# Shaping a minibinder for a YxeA family protein

How can a small helical protein grip a surface that offers so much charge and so little grease? The site on this YxeA family protein from Bacillales is made of strands and loops, with a few hydrophobic side chains scattered among acidic and polar ones. A binder has to cover the former while replacing the water it strips from the latter.

Target sequence: MKKKIGWIIATSTALIAAAPLYYFITLSLYEPSEDLYHFPVPTHAKLVGDNEHGHQYDWSRASEENGIPYGFEMVLKANGWEKGEREGASVYYTKGDHTIDLMSTSKHLDILRVDR

Starting binder, 79 residues: SEEAKNELRGMMIRLFLMFKEENKGKGKSPKEIMKEAVKEAKKQAPEELHPLIDEVDRKAQQSPGSPRSILNVIAKVLQ

Structure prediction before any mutation:
């Protein structure tokens, strides 16, 4: 009897603790880009283009079919970026007066400023 | 070839946006701007990539013609 209750408490406690652990680990995988209005960028993404239009990255987790990972969407929302309508590989994100065109394709992220 | 395609992808996005800025206020459509970007891309890219550049251009000319749609075509065809 008491052994079963101990297992239930231990497994329930582990499940409750997993959510904040996942959240904080996920936050650590992204860092703000100053040139992109502090838009979160994966820390493991390799910058391959930096110009007046935005940044281009190689990133193994980028995909058109699945879009960006859920963790990236969570971090964007947590940082105040509101997801707009998707058009092909492109999703617009807005925060205040700033708009970012995030294009996710196979192994590539293009994060472009939308001037308006 | 995957590395070459990746480099071409970055080059074509940059060239399109560069010519879009250079032609700001001159009444050129994004599809006309893409033609300029394709011409320059062919000057910079090896001849074996020219058919791929032409495929990107063909699909861009069939797009709705907005800058967003043309960028989408470049990113998708060269992924």
């Amino acid at each position: 009897m008491k052994k079963k209750i101990g297992w239930i408490i231990a497994t329930s406690t582990a499940l409750i603790a997993a959510a904040p652990l996942y959240y904080f680990i996920t936050l650590s995988l992204y860092e703000p880009s100053e040139d992109l209005y502090h838009f979160p960028v994966p820390t493991h993404a390799k910058l391959v283009g930096d110009n007046e239009h935005g940044h281009q990255y190689d990133w193994s987790r980028a995909s058109e079919e699945n879009g960006i990972p859920y963790g990236f969407e969570m971090v964007l929302k947590a940082n105040g970026w509101e997801k707009g309508e998707r058009e092909g590989a492109s999703v617009y994100y807005t925060k205040g007066d700033h708009t970012i065109d995030l294009m996710s394709t196979s192994k590539h992220l293009d994060i472009l400023r939308v001037d308006r | 070839s995957e590395e070459a395609k990746n480099e071409l992808r970055g080059m074509m996005i940059r060239l399109f946006l560069m010519f879009k800025e250079e032609n700001k206020g001159k009444g050129k459509s994004p599809k006309e701007i893409m033609k300029e970007a394709v011409k320059e891309a062919k000057k910079q890219a090896p001849e074996e990539l020219h058919p791929l550049i032409d495929e990107v251009d063909r699909k861009a000319q069939q797009s709705p013609g907005s800058p967003r749609s043309i960028l989408n075509v470049i990113a998708k065809v060269l992924q």

Nothing here is measured in an assay; all structures and effects on binding are a model's predictions. Each candidate adds swaps to the running best, initially the starting binder, and they carry forward only if it comes out ahead.

## 1. Arg14His

Binder Arg14, on helix 1, only grazes target Asn51. What happens with histidine there?

Prediction: The candidate scores about level with the running best, so arginine stays. His14 brushes target Asn51 and His53, and neither side chain seems to contribute much in this setting.

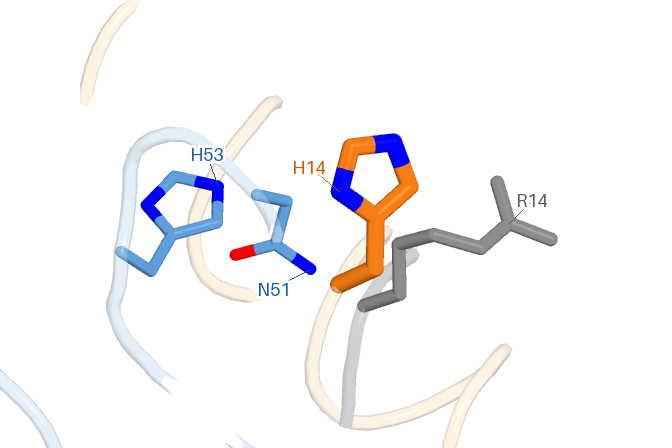
Arg14His near target Asn51 and His53, with the old side chain gray, the new one orange and target residues blue. Dashes in these pictures mark polar contacts in a single prediction; a bond that most other predictions lack is treated as absent in the text.

## 2. Ala75Thr and Gln79Thr

Binder Ala75, on helix 4, rests on target Met103, while the terminal Gln79 meets target Thr105 and hydrogen-bonds to the Ser106 backbone. How do two threonines fare?

Prediction: The calculation disfavors them. Thr75 touches target Thr105 and hydrogen-bonds to Asp110; Thr79 bonds to Thr105 and touches Ser106. These gains may not repay the lost methionine contact and backbone bond.

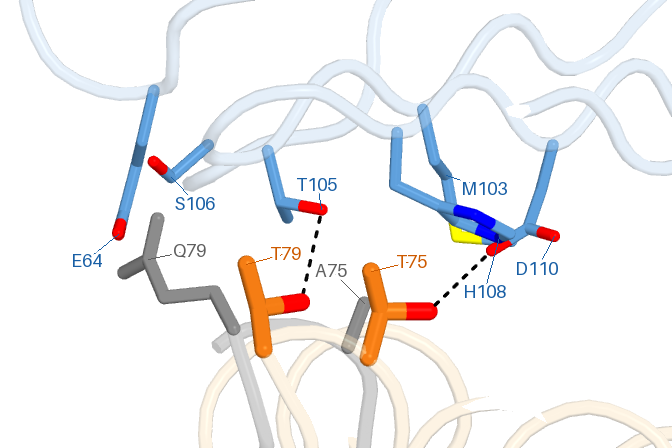
Ala75Thr and Gln79Thr with target Met103, Thr105, Ser106 and Asp110.

## 3. Leu17Ala and Arg68Glu

Binder Leu17, on helix 1, leans on target His53. On helix 4, Arg68 forms a salt bridge with target Glu87, hydrogen-bonds to Ser90 and the Glu85 backbone, and lies against Tyr92. What follows from alanine at 17 and glutamate at 68?

Prediction: The pair scores far below the running best, with no reliable bound structure. Repulsion from target Glu87 is a plausible cause, though trimming the leucine may also cost something.

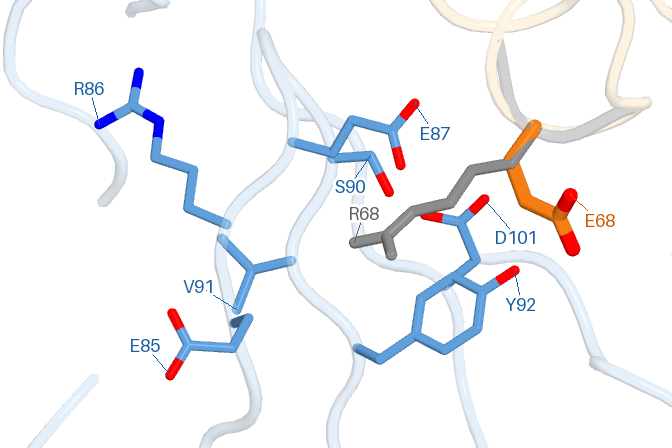
Arg68Glu, overlaid on the earlier pose, with target Glu85, Glu87, Ser90 and Tyr92.

## 4. Asn6Arg and Asn72Phe

Binder Asn6, on helix 1, skims target His108, and Asn72, on helix 4, hydrogen-bonds to the target backbone at Glu87 and Ala89. What do arginine and phenylalanine bring?

Prediction: This candidate comes out behind. Arg6 meets target Val48 and pairs with Asp58, Phe72 lies against target Glu64 and Ala89, and binder Ser66 gains a hydrogen bond to target Glu87. The phenyl ring cannot replace asparagine's backbone bonds, which may outweigh these additions.

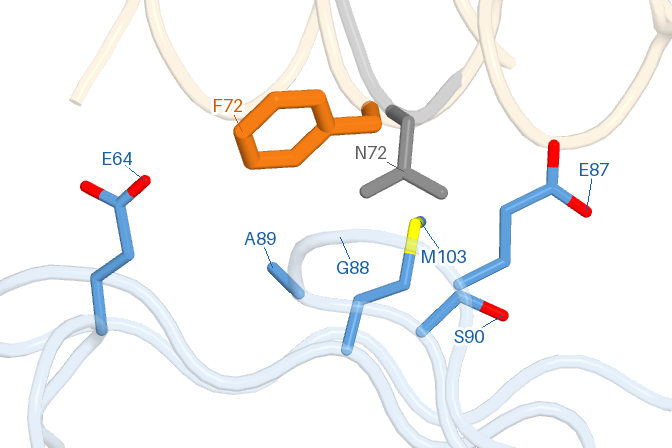
Asn72Phe with target Glu64, Glu87 and Ala89.

## 5. Arg68Met

Binder Arg68 engages target Glu85, Glu87, Ser90 and Tyr92. How does methionine, long but uncharged, compare?

Prediction: It is strongly disfavored, and the model cannot place the binder with confidence. Since this swap comes alone, it suggests that arginine's charge and hydrogen bonds matter beyond its length.

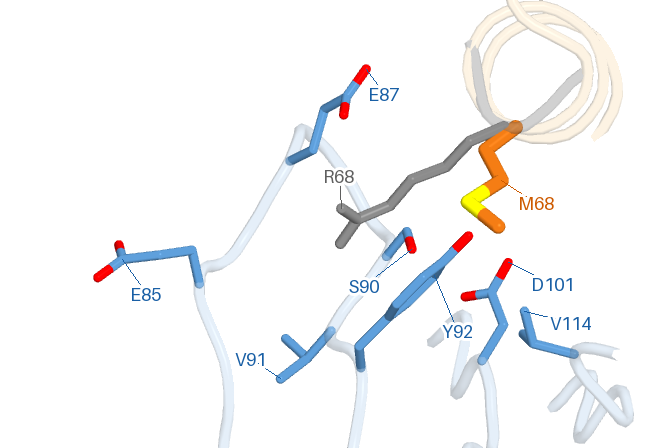
Arg68Met, overlaid on the earlier pose, with target Glu85, Glu87, Ser90 and Tyr92.

## 6. Arg14Thr and Leu17Glu

Binder Arg14 lightly touches target Asn51, and Leu17 sits against target His53. What if they become threonine and glutamate?

Prediction: The candidate falls far behind and yields no trustworthy complex. Glutamate may be costly to bury where leucine sits, and threonine suits helices poorly, but the two effects cannot be separated.

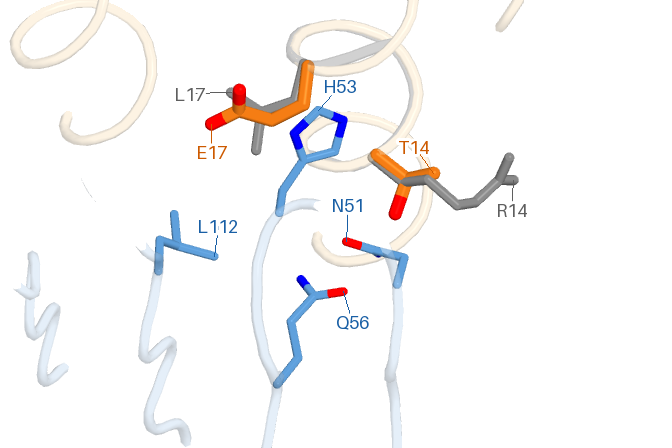
Arg14Thr and Leu17Glu, overlaid on the earlier pose, with target Asn51 and His53.

## 7. Lys76Arg

Binder Lys76, on helix 4, lies against target Glu64 in a salt bridge. Does it matter if arginine supplies the charge?

Prediction: Arginine comes out ahead and joins the running best. It keeps the salt bridge and also reaches target Ala89. Its broad, flat guanidinium group probably covers more of these loops than lysine's small amino group can.

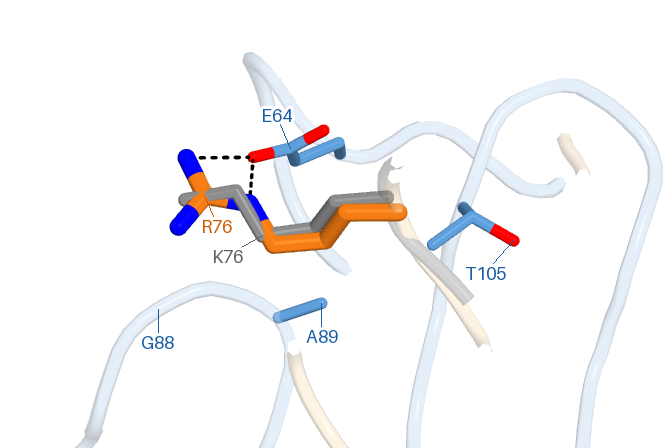
Lys76Arg with target Glu64, Gly88, Ala89 and Thr105.

## 8. Arg68Ile

Besides its polar bonds to target Glu85, Glu87 and Ser90, binder Arg68 contacts the ring of target Tyr92. What does a branched, hydrophobic isoleucine do here?

Prediction: It scores far below the running best, and the binding arrangement is uncertain. As with methionine, the likely trouble is that a nonpolar side chain offers nothing to the surrounding oxygen atoms.

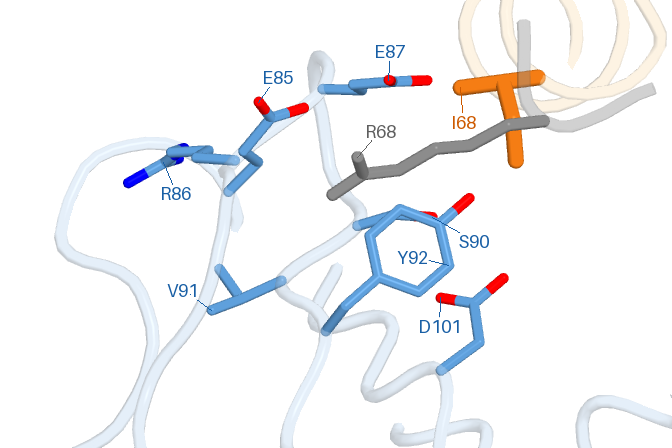
Arg68Ile with target Glu85, Glu87, Ser90 and Tyr92.

## 9. Asn6Ser and Ile13Tyr

In the running best, binder Asn6 hydrogen-bonds to target His108, and Ile13, also on helix 1, touches target Leu112. How do serine and tyrosine compare?

Prediction: The calculation favors the pair, and both carry forward. Tyr13 spans target Met103, Asp110 and Leu112 and hydrogen-bonds to Asp110, while the Ser6 backbone bonds to target Gln56. Binder Arg14 settles against target Glu52 and His53, although Arg9 loses its bond to target Thr105 and Arg68 its packing against target Ser90. Tyrosine's ring and hydroxyl plausibly suit this mixed patch, but neither swap is tested alone.

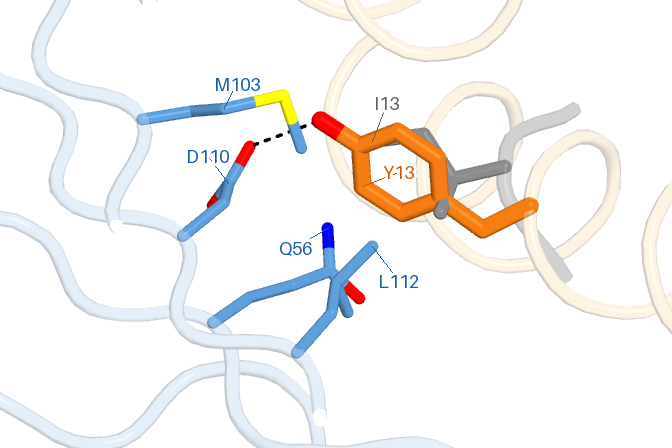
Ile13Tyr with target Gln56, Met103, Asp110 and Leu112.

## 10. Tyr13Gln, Arg14His and Lys59Leu

Binder Tyr13 covers target Met103, Asp110 and Leu112, and Arg14 meets target Glu52 and His53. Binder Lys59, on helix 3, has no lasting target contact. What comes of glutamine, histidine and leucine in their places?

Prediction: The trio is heavily disfavored, leaving no dependable structure of the complex. Losing the tyrosine ring is a reasonable suspect, though the histidine swap, neutral earlier, could matter now that Arg14 is more engaged.

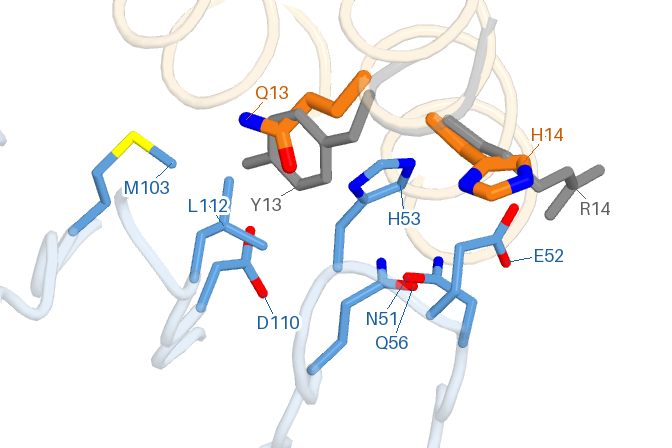
Tyr13Gln and Arg14His, overlaid on the earlier pose, with target Glu52, His53, Met103, Asp110 and Leu112.

## 11. Gly10Leu, Lys24Glu and Arg68His

Binder Gly10, on helix 1, grazes target Asn51 and Gln56, loop residue Lys24 has no steady target partner, and Arg68 pairs with target Glu87. How do leucine, glutamate and histidine perform?

Prediction: They come out far behind, with no convincing placement on the target. Histidine is shorter than arginine and mostly neutral, so it probably cannot maintain the same bonds. Leucine at 10 may also crowd the interface.

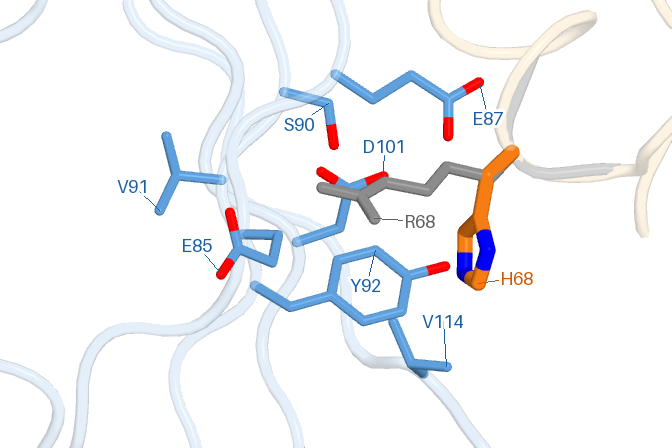
Arg68His, overlaid on the earlier pose, with target Glu85, Glu87, Ser90 and Tyr92.

## 12. Leu17Arg and Ser69Gln

Binder Leu17 rests on target His53, and Ser69, on helix 4, just reaches target Glu87. What changes with the longer arginine and glutamine?

Prediction: The candidate scores below the running best. Arg17 hydrogen-bonds to target His53 and the Arg113 backbone, and Gln69 presses against target Glu87. Contacts shift along helix 1, where binder Arg9 meets target Gln56 but gives up His108 and its salt bridge to Asp110. That rearrangement may cost more than the new bonds return.

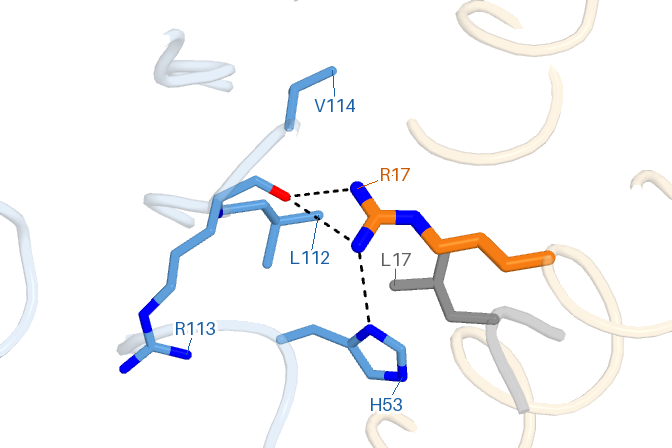
Leu17Arg with target His53, Leu112, Arg113 and Val114.

## 13. Arg68Asn and Ser69Tyr

Target Glu87 has a salt bridge to binder Arg68 and slight contact with binder Ser69. What if these neighbors become asparagine and tyrosine?

Prediction: The calculation strongly disfavors them and settles on no clear binding mode. Asparagine can donate hydrogen bonds but lacks the reach and charge that seem needed here. Tyrosine's share is unknown.

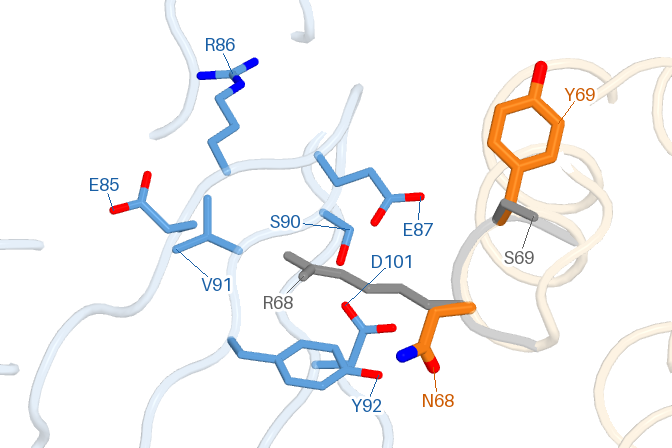
Arg68Asn and Ser69Tyr, overlaid on the earlier pose, with target Glu85, Glu87, Ser90 and Tyr92.

## 14. Gln79Met

Binder Gln79 now hydrogen-bonds to target Glu64 as well as the Ser106 backbone, and touches Thr105. How does methionine, similar in size, fare?

Prediction: It lands far behind. Met79 still touches target Thr105, but the hydrogen bonds vanish. Binder Ala75 also parts from target Met103, and Arg76 from target Ala89, suggesting that glutamine's amide pins down the end of helix 4.

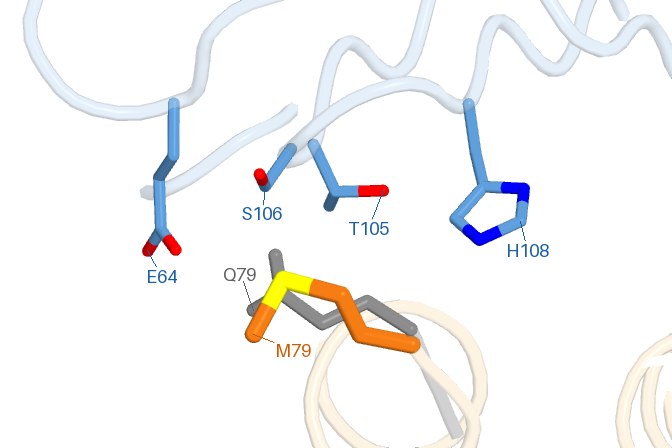
Gln79Met with target Glu64, Thr105, Ser106 and His108.

## 15. Ser6Met and Arg76Glu

The backbone of binder Ser6 bonds to target Gln56, while Arg76 pairs with target Glu64 and touches Ala89. What is the effect of methionine and glutamate?

Prediction: This pair scores far below the running best. Met6 trades the backbone bond for contact with target Val48. Glu76 bonds to the target's Ala89 backbone but puts negative charge beside Glu64, and binder Asn72 loses its bond to target Glu87. Charge repulsion likely contributes, though it is not isolated.

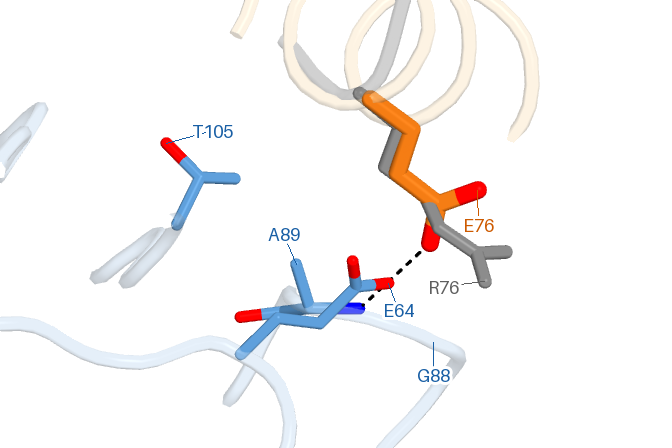
Arg76Glu with target Glu64, Gly88, Ala89 and Thr105.

## 16. Tyr13Asn and Arg14Tyr

Binder Tyr13 lies across target Met103, Asp110 and Leu112, and Arg14 against target Glu52 and His53. What if tyrosine moves along one position, leaving asparagine at 13?

Prediction: The candidate is disfavored by a wide margin. Tyr14 meets target Asn51 and His53, but Asn13 only skims target Gln56, Asp110 and Leu112. Binder Ser6 and Ala75 also lose their holds on target Gln56 and Met103. A ring at 14 apparently cannot stand in for one at 13.

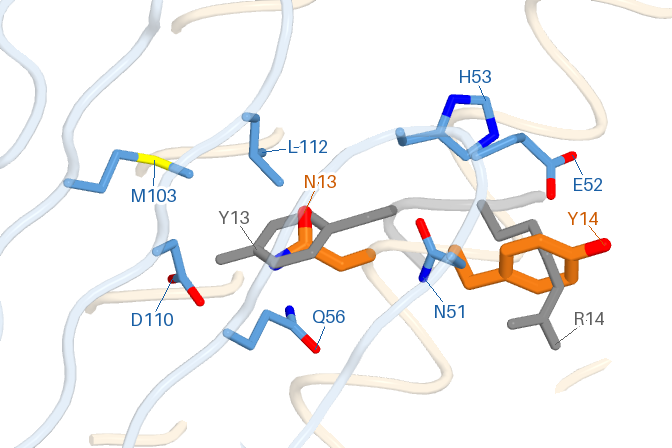
Tyr13Asn and Arg14Tyr with target Asn51, His53, Met103, Asp110 and Leu112.

## 17. Gly10Leu, Tyr13His and Lys24Gly

Binder Gly10 brushes target Asn51 and Gln56, Tyr13 bonds to target Asp110 amid Met103 and Leu112, and Lys24 makes no steady target contact. Where do leucine, histidine and glycine leave the design?

Prediction: It trails far behind, without a credible bound structure. Histidine's smaller ring may not span tyrosine's patch. Crowding by Leu10 is again possible, as is a loop loosened by glycine.

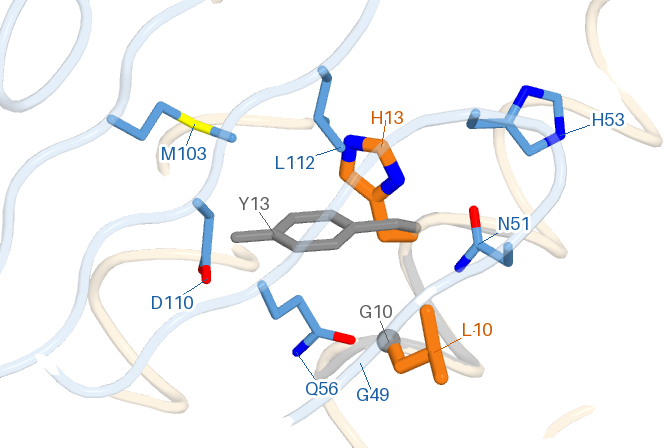
Tyr13His and Gly10Leu, overlaid on the earlier pose, with target Asn51, Gln56, Met103, Asp110 and Leu112.

## 18. Ser6Asn, Met18Arg and His50Leu

Binder Ser6 bonds through its backbone to target Gln56, and Met18, on helix 1, grazes target His53. Binder His50, on helix 3, has no lasting target contact. What do asparagine, arginine and leucine do?

Prediction: The candidate scores above the running best and replaces it. Asn6 keeps the backbone bond, Arg18 still only grazes target His53, and Leu50 finds no steady target partner, while binder Arg14 loses contact with target Glu52. These contacts do not explain the gain.

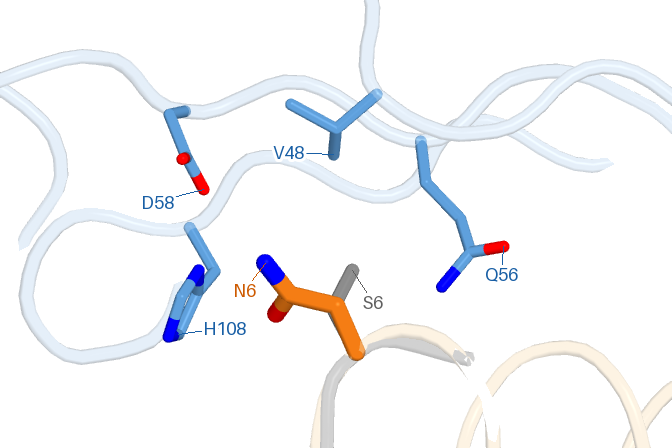
Ser6Asn with target Val48, Gln56, Asp58 and His108.

## What does this target want from a binder?

Candidate 18 is the overall best, far ahead of the start in the prediction and with a confidently modelled interface. It carries Ile13Tyr, Met18Arg, His50Leu and Lys76Arg, with position 6 back at asparagine.

Final sequence: SEEAKNELRGMMYRLFLRFKEENKGKGKSPKEIMKEAVKEAKKQAPEELLPLIDEVDRKAQQSPGSPRSILNVIARVLQ

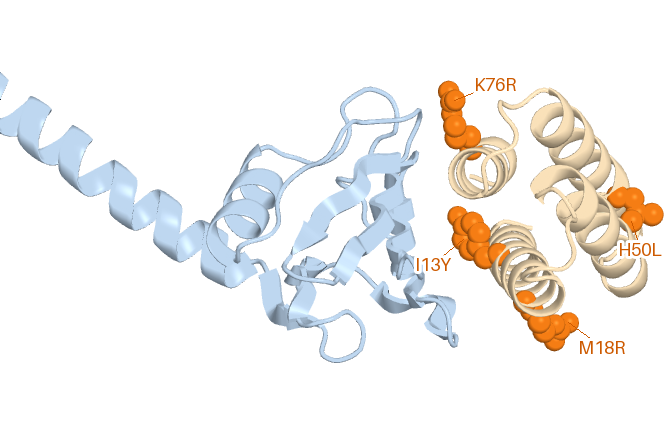
The final complex, with the target pale blue, the binder pale orange and side chains that differ from the start as orange spheres.

Along binder helix 4, the predictions favor arginines facing the acidic loops: Arg68 at target Glu87 and Arg76 at target Glu64. They also favor the amides of binder Asn72 and Gln79, which bond to the target's backbone, while the nonpolar Leu71 and Ala75 cover target Met103.

On helix 1, the favored designs place Tyr13 over target Met103 and Leu112, with a hydrogen bond to Asp110. Binder Arg9 pairs with that same aspartate, and Arg14 and Leu17 rest on target His53.

The clearest things to avoid, judging by single swaps, are nonpolar replacements for binder Arg68 or Gln79. With less certainty, because the swaps come in groups, the predictions also disfavor acidic residues at binder positions 17, 68 and 76, smaller polar residues at 13, and leucine at 10. Overall, they favor adding coverage while keeping the existing salt bridges and backbone hydrogen bonds intact.